# A minibinder against an IDEAL domain-containing protein from Bacillales

Target sequence: MFDSILKAAIALAIQEGLLVEEDGVLLSPTTINLVNEIEEMHRQHLIDMALANNDRELFMQLTN

Starting binder: MSEDEILDILRDHLREIVEEIKRRARSSSSLEDFSSFFRSKLEEFQDKVMELLSSSNIPSPSDQVRLLREANAMLVEELIKLLN

Co-folded model of the target and the binder:
Amino acid sequence: MFDSILKAAIALAIQEGLLVEEDGVLLSPTTINLVNEIEEMHRQHLIDMALANNDRELFMQLTN
Amino acid sequence: MSEDEILDILRDHLREIVEEIKRRARSSSSLEDFSSFFRSKLEEFQDKVMELLSSSNIPSPSDQVRLLREANAMLVEELIKLLN
Repeated sequence: MFDSILKAAIALAIQEGLLVEEDGVLLSPTTINLVNEIEEMHRQHLIDMALANNDRELFMQLTN
Repeated sequence: MSEDEILDILRDHLREIVEEIKRRARSSSSLEDFSSFFRSKLEEFQDKVMELLSSSNIPSPSDQVRLLREANAMLVEELIKLLN
């Protein structure tokens, strides 16, 4: 009974656009966008670290 | 379990996840390592949400959707803080 209620709730949430599947995980579109922004921020941080440490291998990995 | 108790558990779990994400961001020198860890922690949070809803005695799908919306709002708020 409770599993069927949760399945109905998930279906409604997807129908309403609250949740979207991203790599097997149900997340909101806003969350997906924030994840992308946070990952880009981390990439920029690693570039800064690579330059400060003269780490050419890391720098080349991060800059295609 | 009451709806307020569910939300309190989720709030505490989310705080722990955010601290783990911050620690990995400081220690990781690999974008792929950080991204994999970050995304796995988001999956961990969502799994906890589903676990608590599945074990709850909330009989209305629309009430469960409201709780999903509140859990999502918590997550969004914390992710916005990470950007600042």

All structures and outcomes here came from computation, so they are plausible predictions that no experiment has checked.

## Helix 3 and the start of helix 2

The first mutant carried Q64K in the binder's helix 3, where the glutamine only grazed target I5, L6 and A9. It was predicted to bind about as well as the starting design, which remained the incumbent. The lysine formed a salt bridge with target D3 and lay against I5 and L6. Exposed salt bridges often gain little over hydration, which may have applied here.

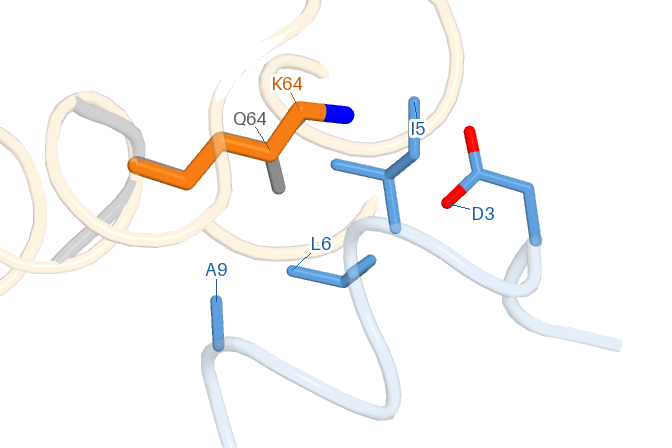
Q64K beside target D3, I5, L6 and A9, with the old side chain gray, the new one orange and target residues blue. Dashes in these pictures mark polar contacts in a single prediction; a bond that most other predictions lack is treated as absent in the text.

Further along helix 3, N72Q lengthened an asparagine that skimmed target L18, S28 and T31. This mutant was predicted to bind far better and became the incumbent. The glutamine nestled against target L19, L27 and S28, and hydrogen-bonded to T31 and to both the side chain and backbone of S28. The extra methylene probably let it reach the leucines while keeping its amide satisfied.

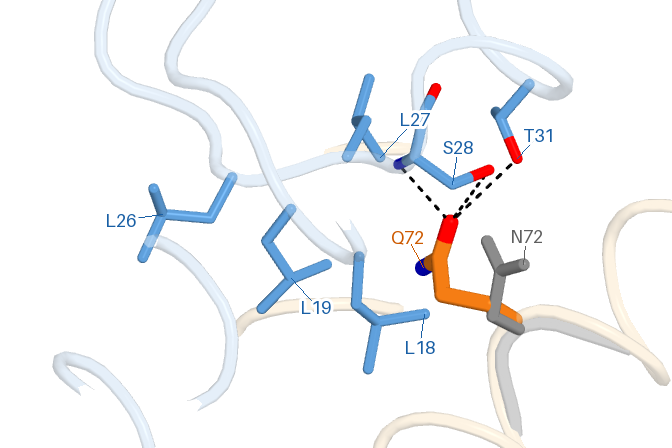
N72Q with target L18, L19, L26, L27, S28 and T31.

Next, A25R replaced a helix 1 alanine that brushed target H42, while Q72N shortened the glutamine lying against target L19, L27 and S28. Predicted binding was worse, and the incumbent stayed. The arginine hardly engaged target M41 and H42. The asparagine hydrogen-bonded to target S28 and T31 but missed the leucines and the backbone. Lost reach fitted the previous result, though the arginine may also have contributed.

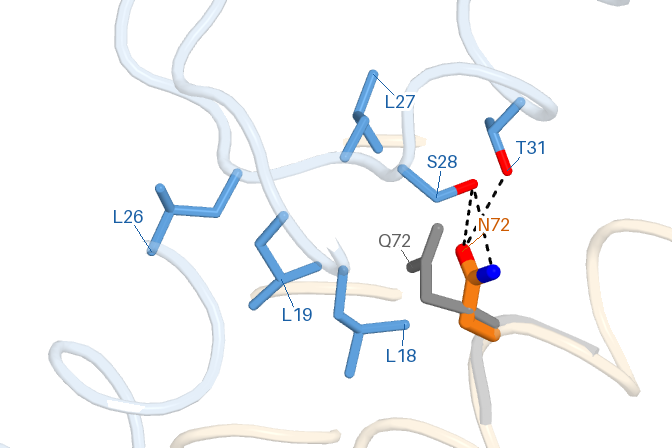
Q72N with target L18, L19, L26, L27, S28 and T31.

At the start of helix 2, L31I changed a leucine resting on target R43. The mutant was predicted to bind better and took over as incumbent. The isoleucine touched both R43 and target L62, regaining a contact lost when Q72 arrived, and the backbone of binder A25 hydrogen-bonded to target H42. Earlier branching of the side chain may have seated this end more snugly.

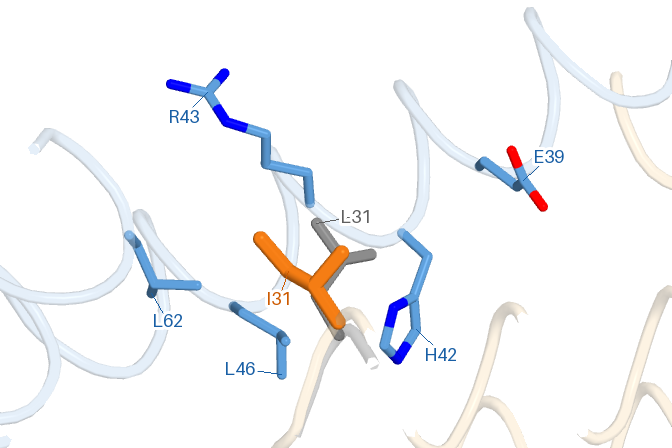
L31I with target E39, H42, R43, L46 and L62.

S60D altered a loop serine at the fringe of target I5, and came with Q72Y, replacing the glutamine bonded to target S28 and T31. Predicted binding was essentially unchanged, so neither was kept. The aspartate stayed peripheral. The tyrosine gave up the glutamine's bonds but covered target L19, L26 and L27 and hydrogen-bonded to the L26 backbone. Reaching these leucines seemed to matter more than any particular hydrogen bond.

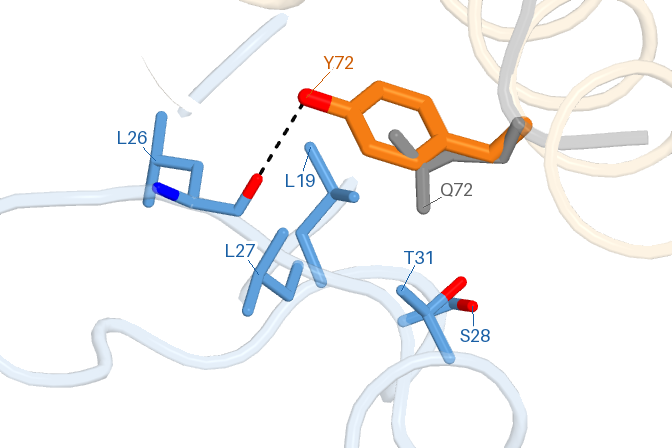
Q72Y with target L19, L26, L27, S28 and T31.

V65I enlarged a helix 3 valine seated against target A9 and L12. The model predicted far worse binding, and the valine stayed. The isoleucine kept the same partners, but binder P61 lost touch with target A8 and A9. The added carbon probably wedged the helices apart where they approached closely.

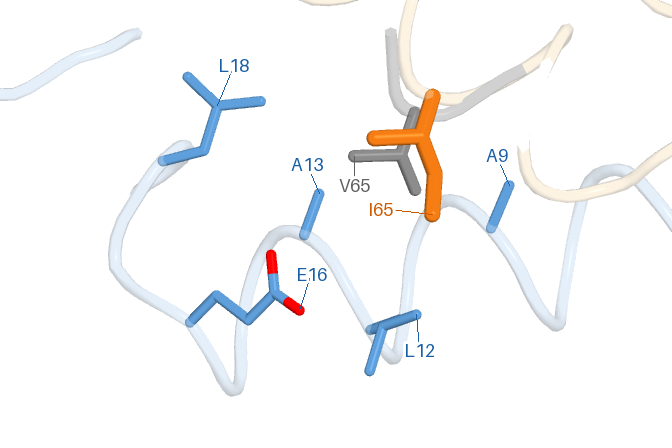
V65I with target A9, L12, A13, E16 and L18.

## Along helix 2 and the binder's C-terminus

In helix 2, F34E replaced a phenylalanine lying across target I38 and H42. This mutant was predicted to bind far worse and was dropped. It could not be placed reliably on the target, so its contacts were unknown. Removing the ring and putting a charge beside an isoleucine would both be expected to cost dearly.

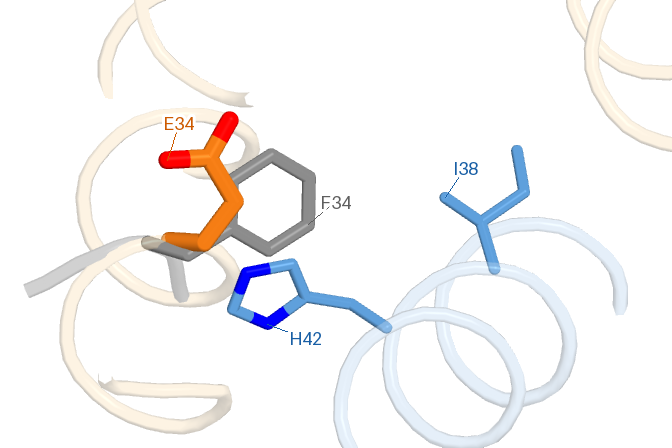
F34E, laid onto the earlier design's pose, with target I38 and H42.

F38S removed a helix 2 ring spanning target V35, I38 and E39, while L83Y changed a helix 3 leucine touching target E37 and I38. Together they were predicted to bind far worse, and both were discarded. The serine scarcely reached target I38, and the tyrosine lay against I38 and M41. Lost hydrophobic cover was a plausible cause, but the mutations were not tried separately.

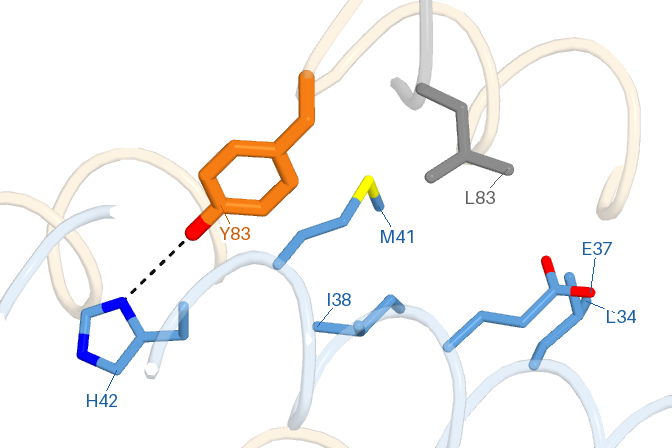
L83Y with target L34, E37, I38, M41 and H42.

At the far end of helix 2, S56Y replaced a serine in glancing contact with target F2. Binding was predicted to be worse, leaving the incumbent in place. The tyrosine found no consistent partner, and binder S54 lost its hydrogen bond to target D3. The ring may have unsettled the helix end without burying anything in return.

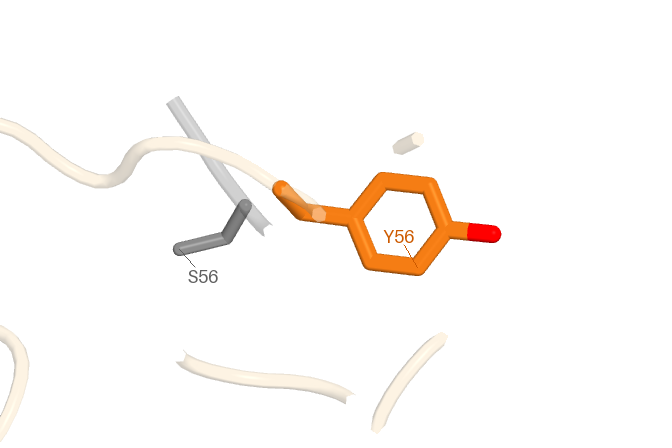
S56Y, with no target residue close enough to be drawn.

Q46V changed a helix 2 glutamine that lay along target V25 and L27 and hydrogen-bonded to the L26 backbone. The prediction was for far worse binding, so the glutamine remained. Valine touched only target V25. A strand's exposed backbone favors a polar partner, which valine could not supply, and its poor helix propensity may have added to the loss.

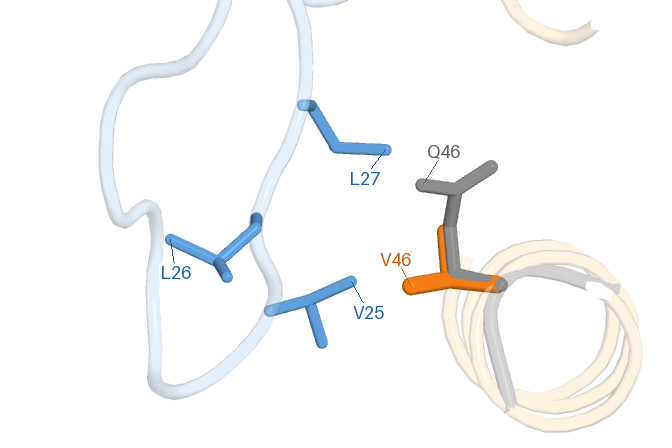
Q46V with target V25, L26 and L27.

R39E reversed the charge of a helix 2 arginine that formed salt bridges with target E22, D23 and E39, hydrogen-bonded to N36 and leaned on V35. It too was predicted to bind far worse and was rejected. The new glutamate sat close to target D23 and E39, presumably turning attraction into repulsion. Binder Q46 also lost its bond to the target's strand.

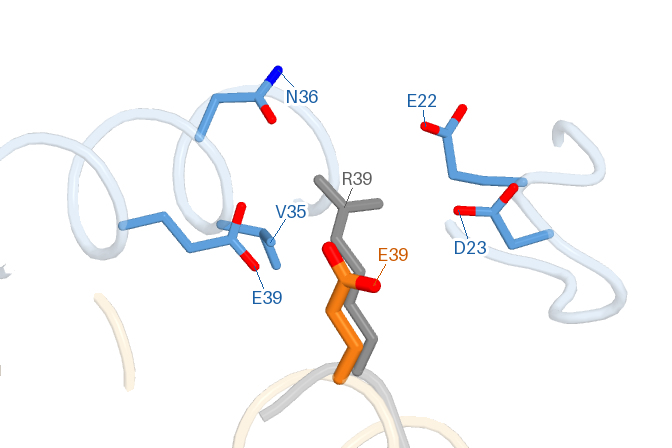
Binder R39E with target E22, D23, V35, N36 and E39.

In helix 3, L79V shortened a leucine fitted against target L34 and I38. The mutant was predicted to bind far worse and was not kept. No dependable complex emerged. Valine was probably too short to fill this hydrophobic site, and it is also less comfortable in a helix.

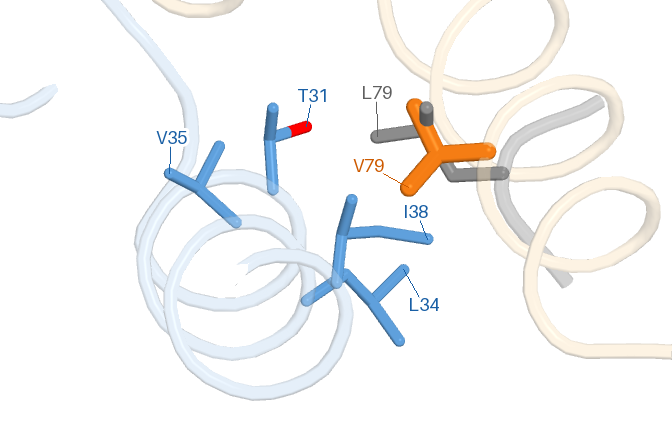
L79V with target T31, L34, V35 and I38.

## The connecting loop and both ends of helix 2

P59Y replaced a proline, in the loop between helices 2 and 3, that just reached target I5. Predicted binding hardly moved, and the incumbent stood. The tyrosine settled against I5 while binder N57 lost contact with target F2, perhaps an even trade at the rim.

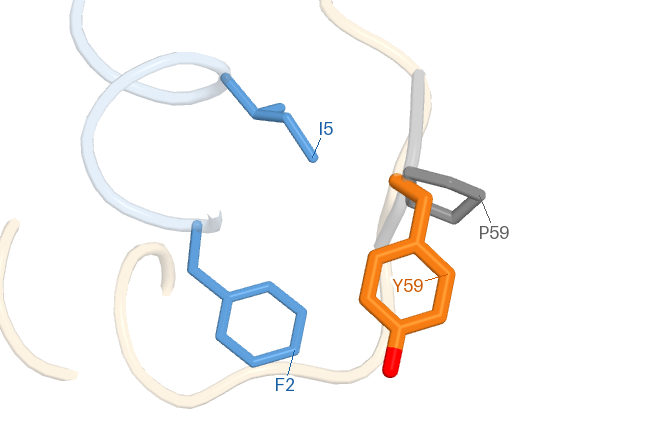
P59Y with target F2 and I5.

I31L restored leucine beside target R43 and L62, and M50K replaced a helix 2 methionine resting on target L6 and I10. The pair was predicted to bind far worse, and neither was retained. Its placement on the target was uncertain. Earlier designs had docked with leucine at 31, so a charge against L6 and I10 was the likelier culprit, though no mutant isolated it.

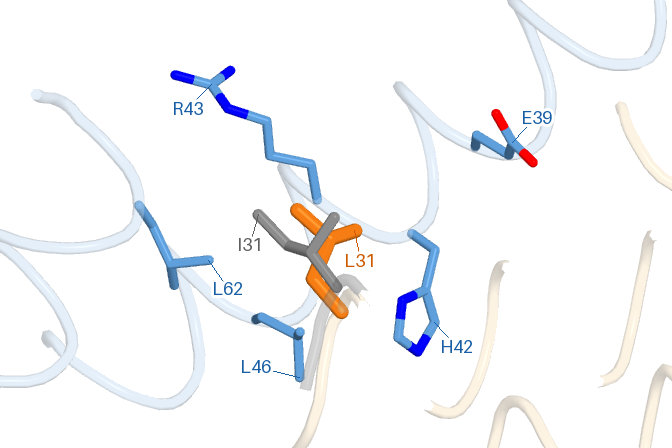
I31L with target E39, H42, R43, L46 and L62.

Near the end of helix 2, E51N changed a glutamate with no lasting target contact, and S54E replaced the serine hydrogen-bonded to target D3. This mutant was predicted to bind better and became the incumbent. The asparagine made no regular contact either, while the new glutamate lay against target F2, close to the like charge of D3. Covering F2 may have outweighed that repulsion, but the contacts did not clearly explain the gain or show which mutation earned it.

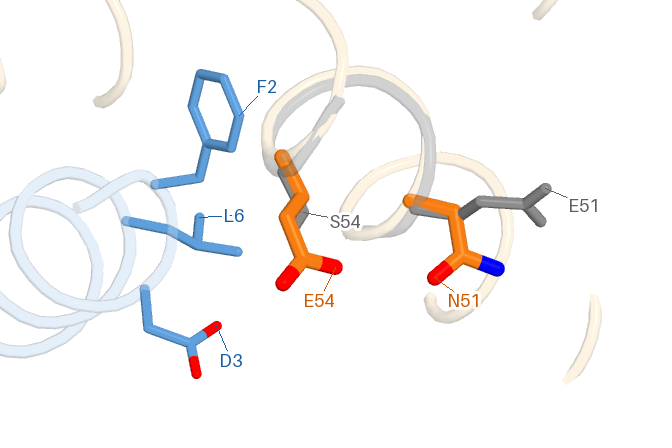
S54E and E51N with target F2, D3 and L6.

I31V trimmed the isoleucine touching target R43 and L62, while L53Y enlarged a helix 2 leucine set against target L6. Far worse binding was predicted, and the incumbent held. The model found no convincing arrangement for the complex. A gap at 31, crowding at 53, or both could have been responsible.

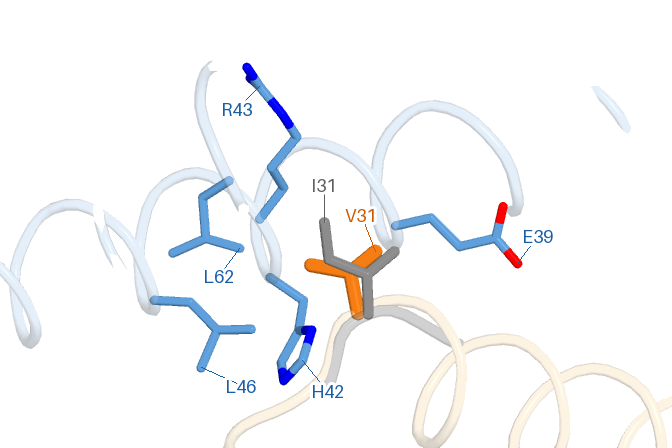
I31V, laid onto the earlier design's pose, with target E39, H42, R43, L46 and L62.

## What the target wants from a binder

The best design carried L31I, E51N, S54E and N72Q. It was predicted to bind far better than the start, with a confidently modelled interface.

Final binder: MSEDEILDILRDHLREIVEEIKRRARSSSSIEDFSSFFRSKLEEFQDKVMNLLESSNIPSPSDQVRLLREAQAMLVEELIKLLN

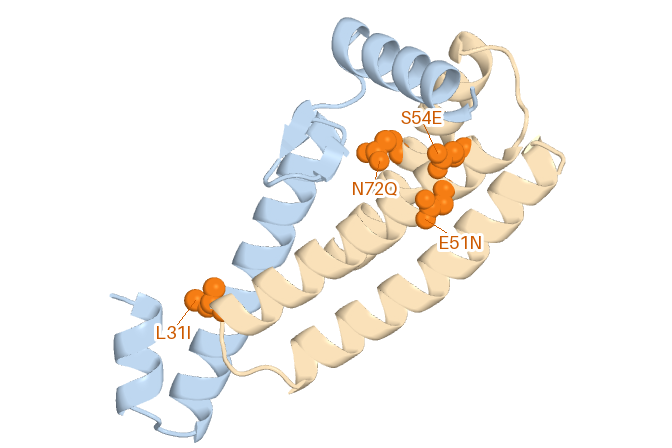
The final complex, with the target pale blue, the binder pale orange and the side chains that differ from the start as orange spheres.

The predictions favored substantial hydrophobic side chains against target L34, V35 and I38, supplied by binder F34 and L79 and probably F38. Fit mattered as well as hydrophobicity: isoleucine was preferred to leucine at binder 31, by target R43 and L62, and valine to isoleucine at binder 65, by target A9 and L12. Binder M50 and L53 covered target L6 and I10, though neither was changed alone.

Among polar residues, the predictions favored arginine at binder 39, facing the acidic target E22, D23 and E39, and glutamine at 46, bonding to the target's L26 backbone. Position 72 appeared to need enough length to reach target L19 and L27, along with a hydrogen-bonding tip. Glutamine served well, and tyrosine seemed comparable in a double mutant.

The predictions argued against charge on the hydrophobic patches, an acid at binder 39, shorter side chains at 46 or 79, and extra bulk at 56 or 65. New rim contacts from binder 59 and 64 brought no predicted gain.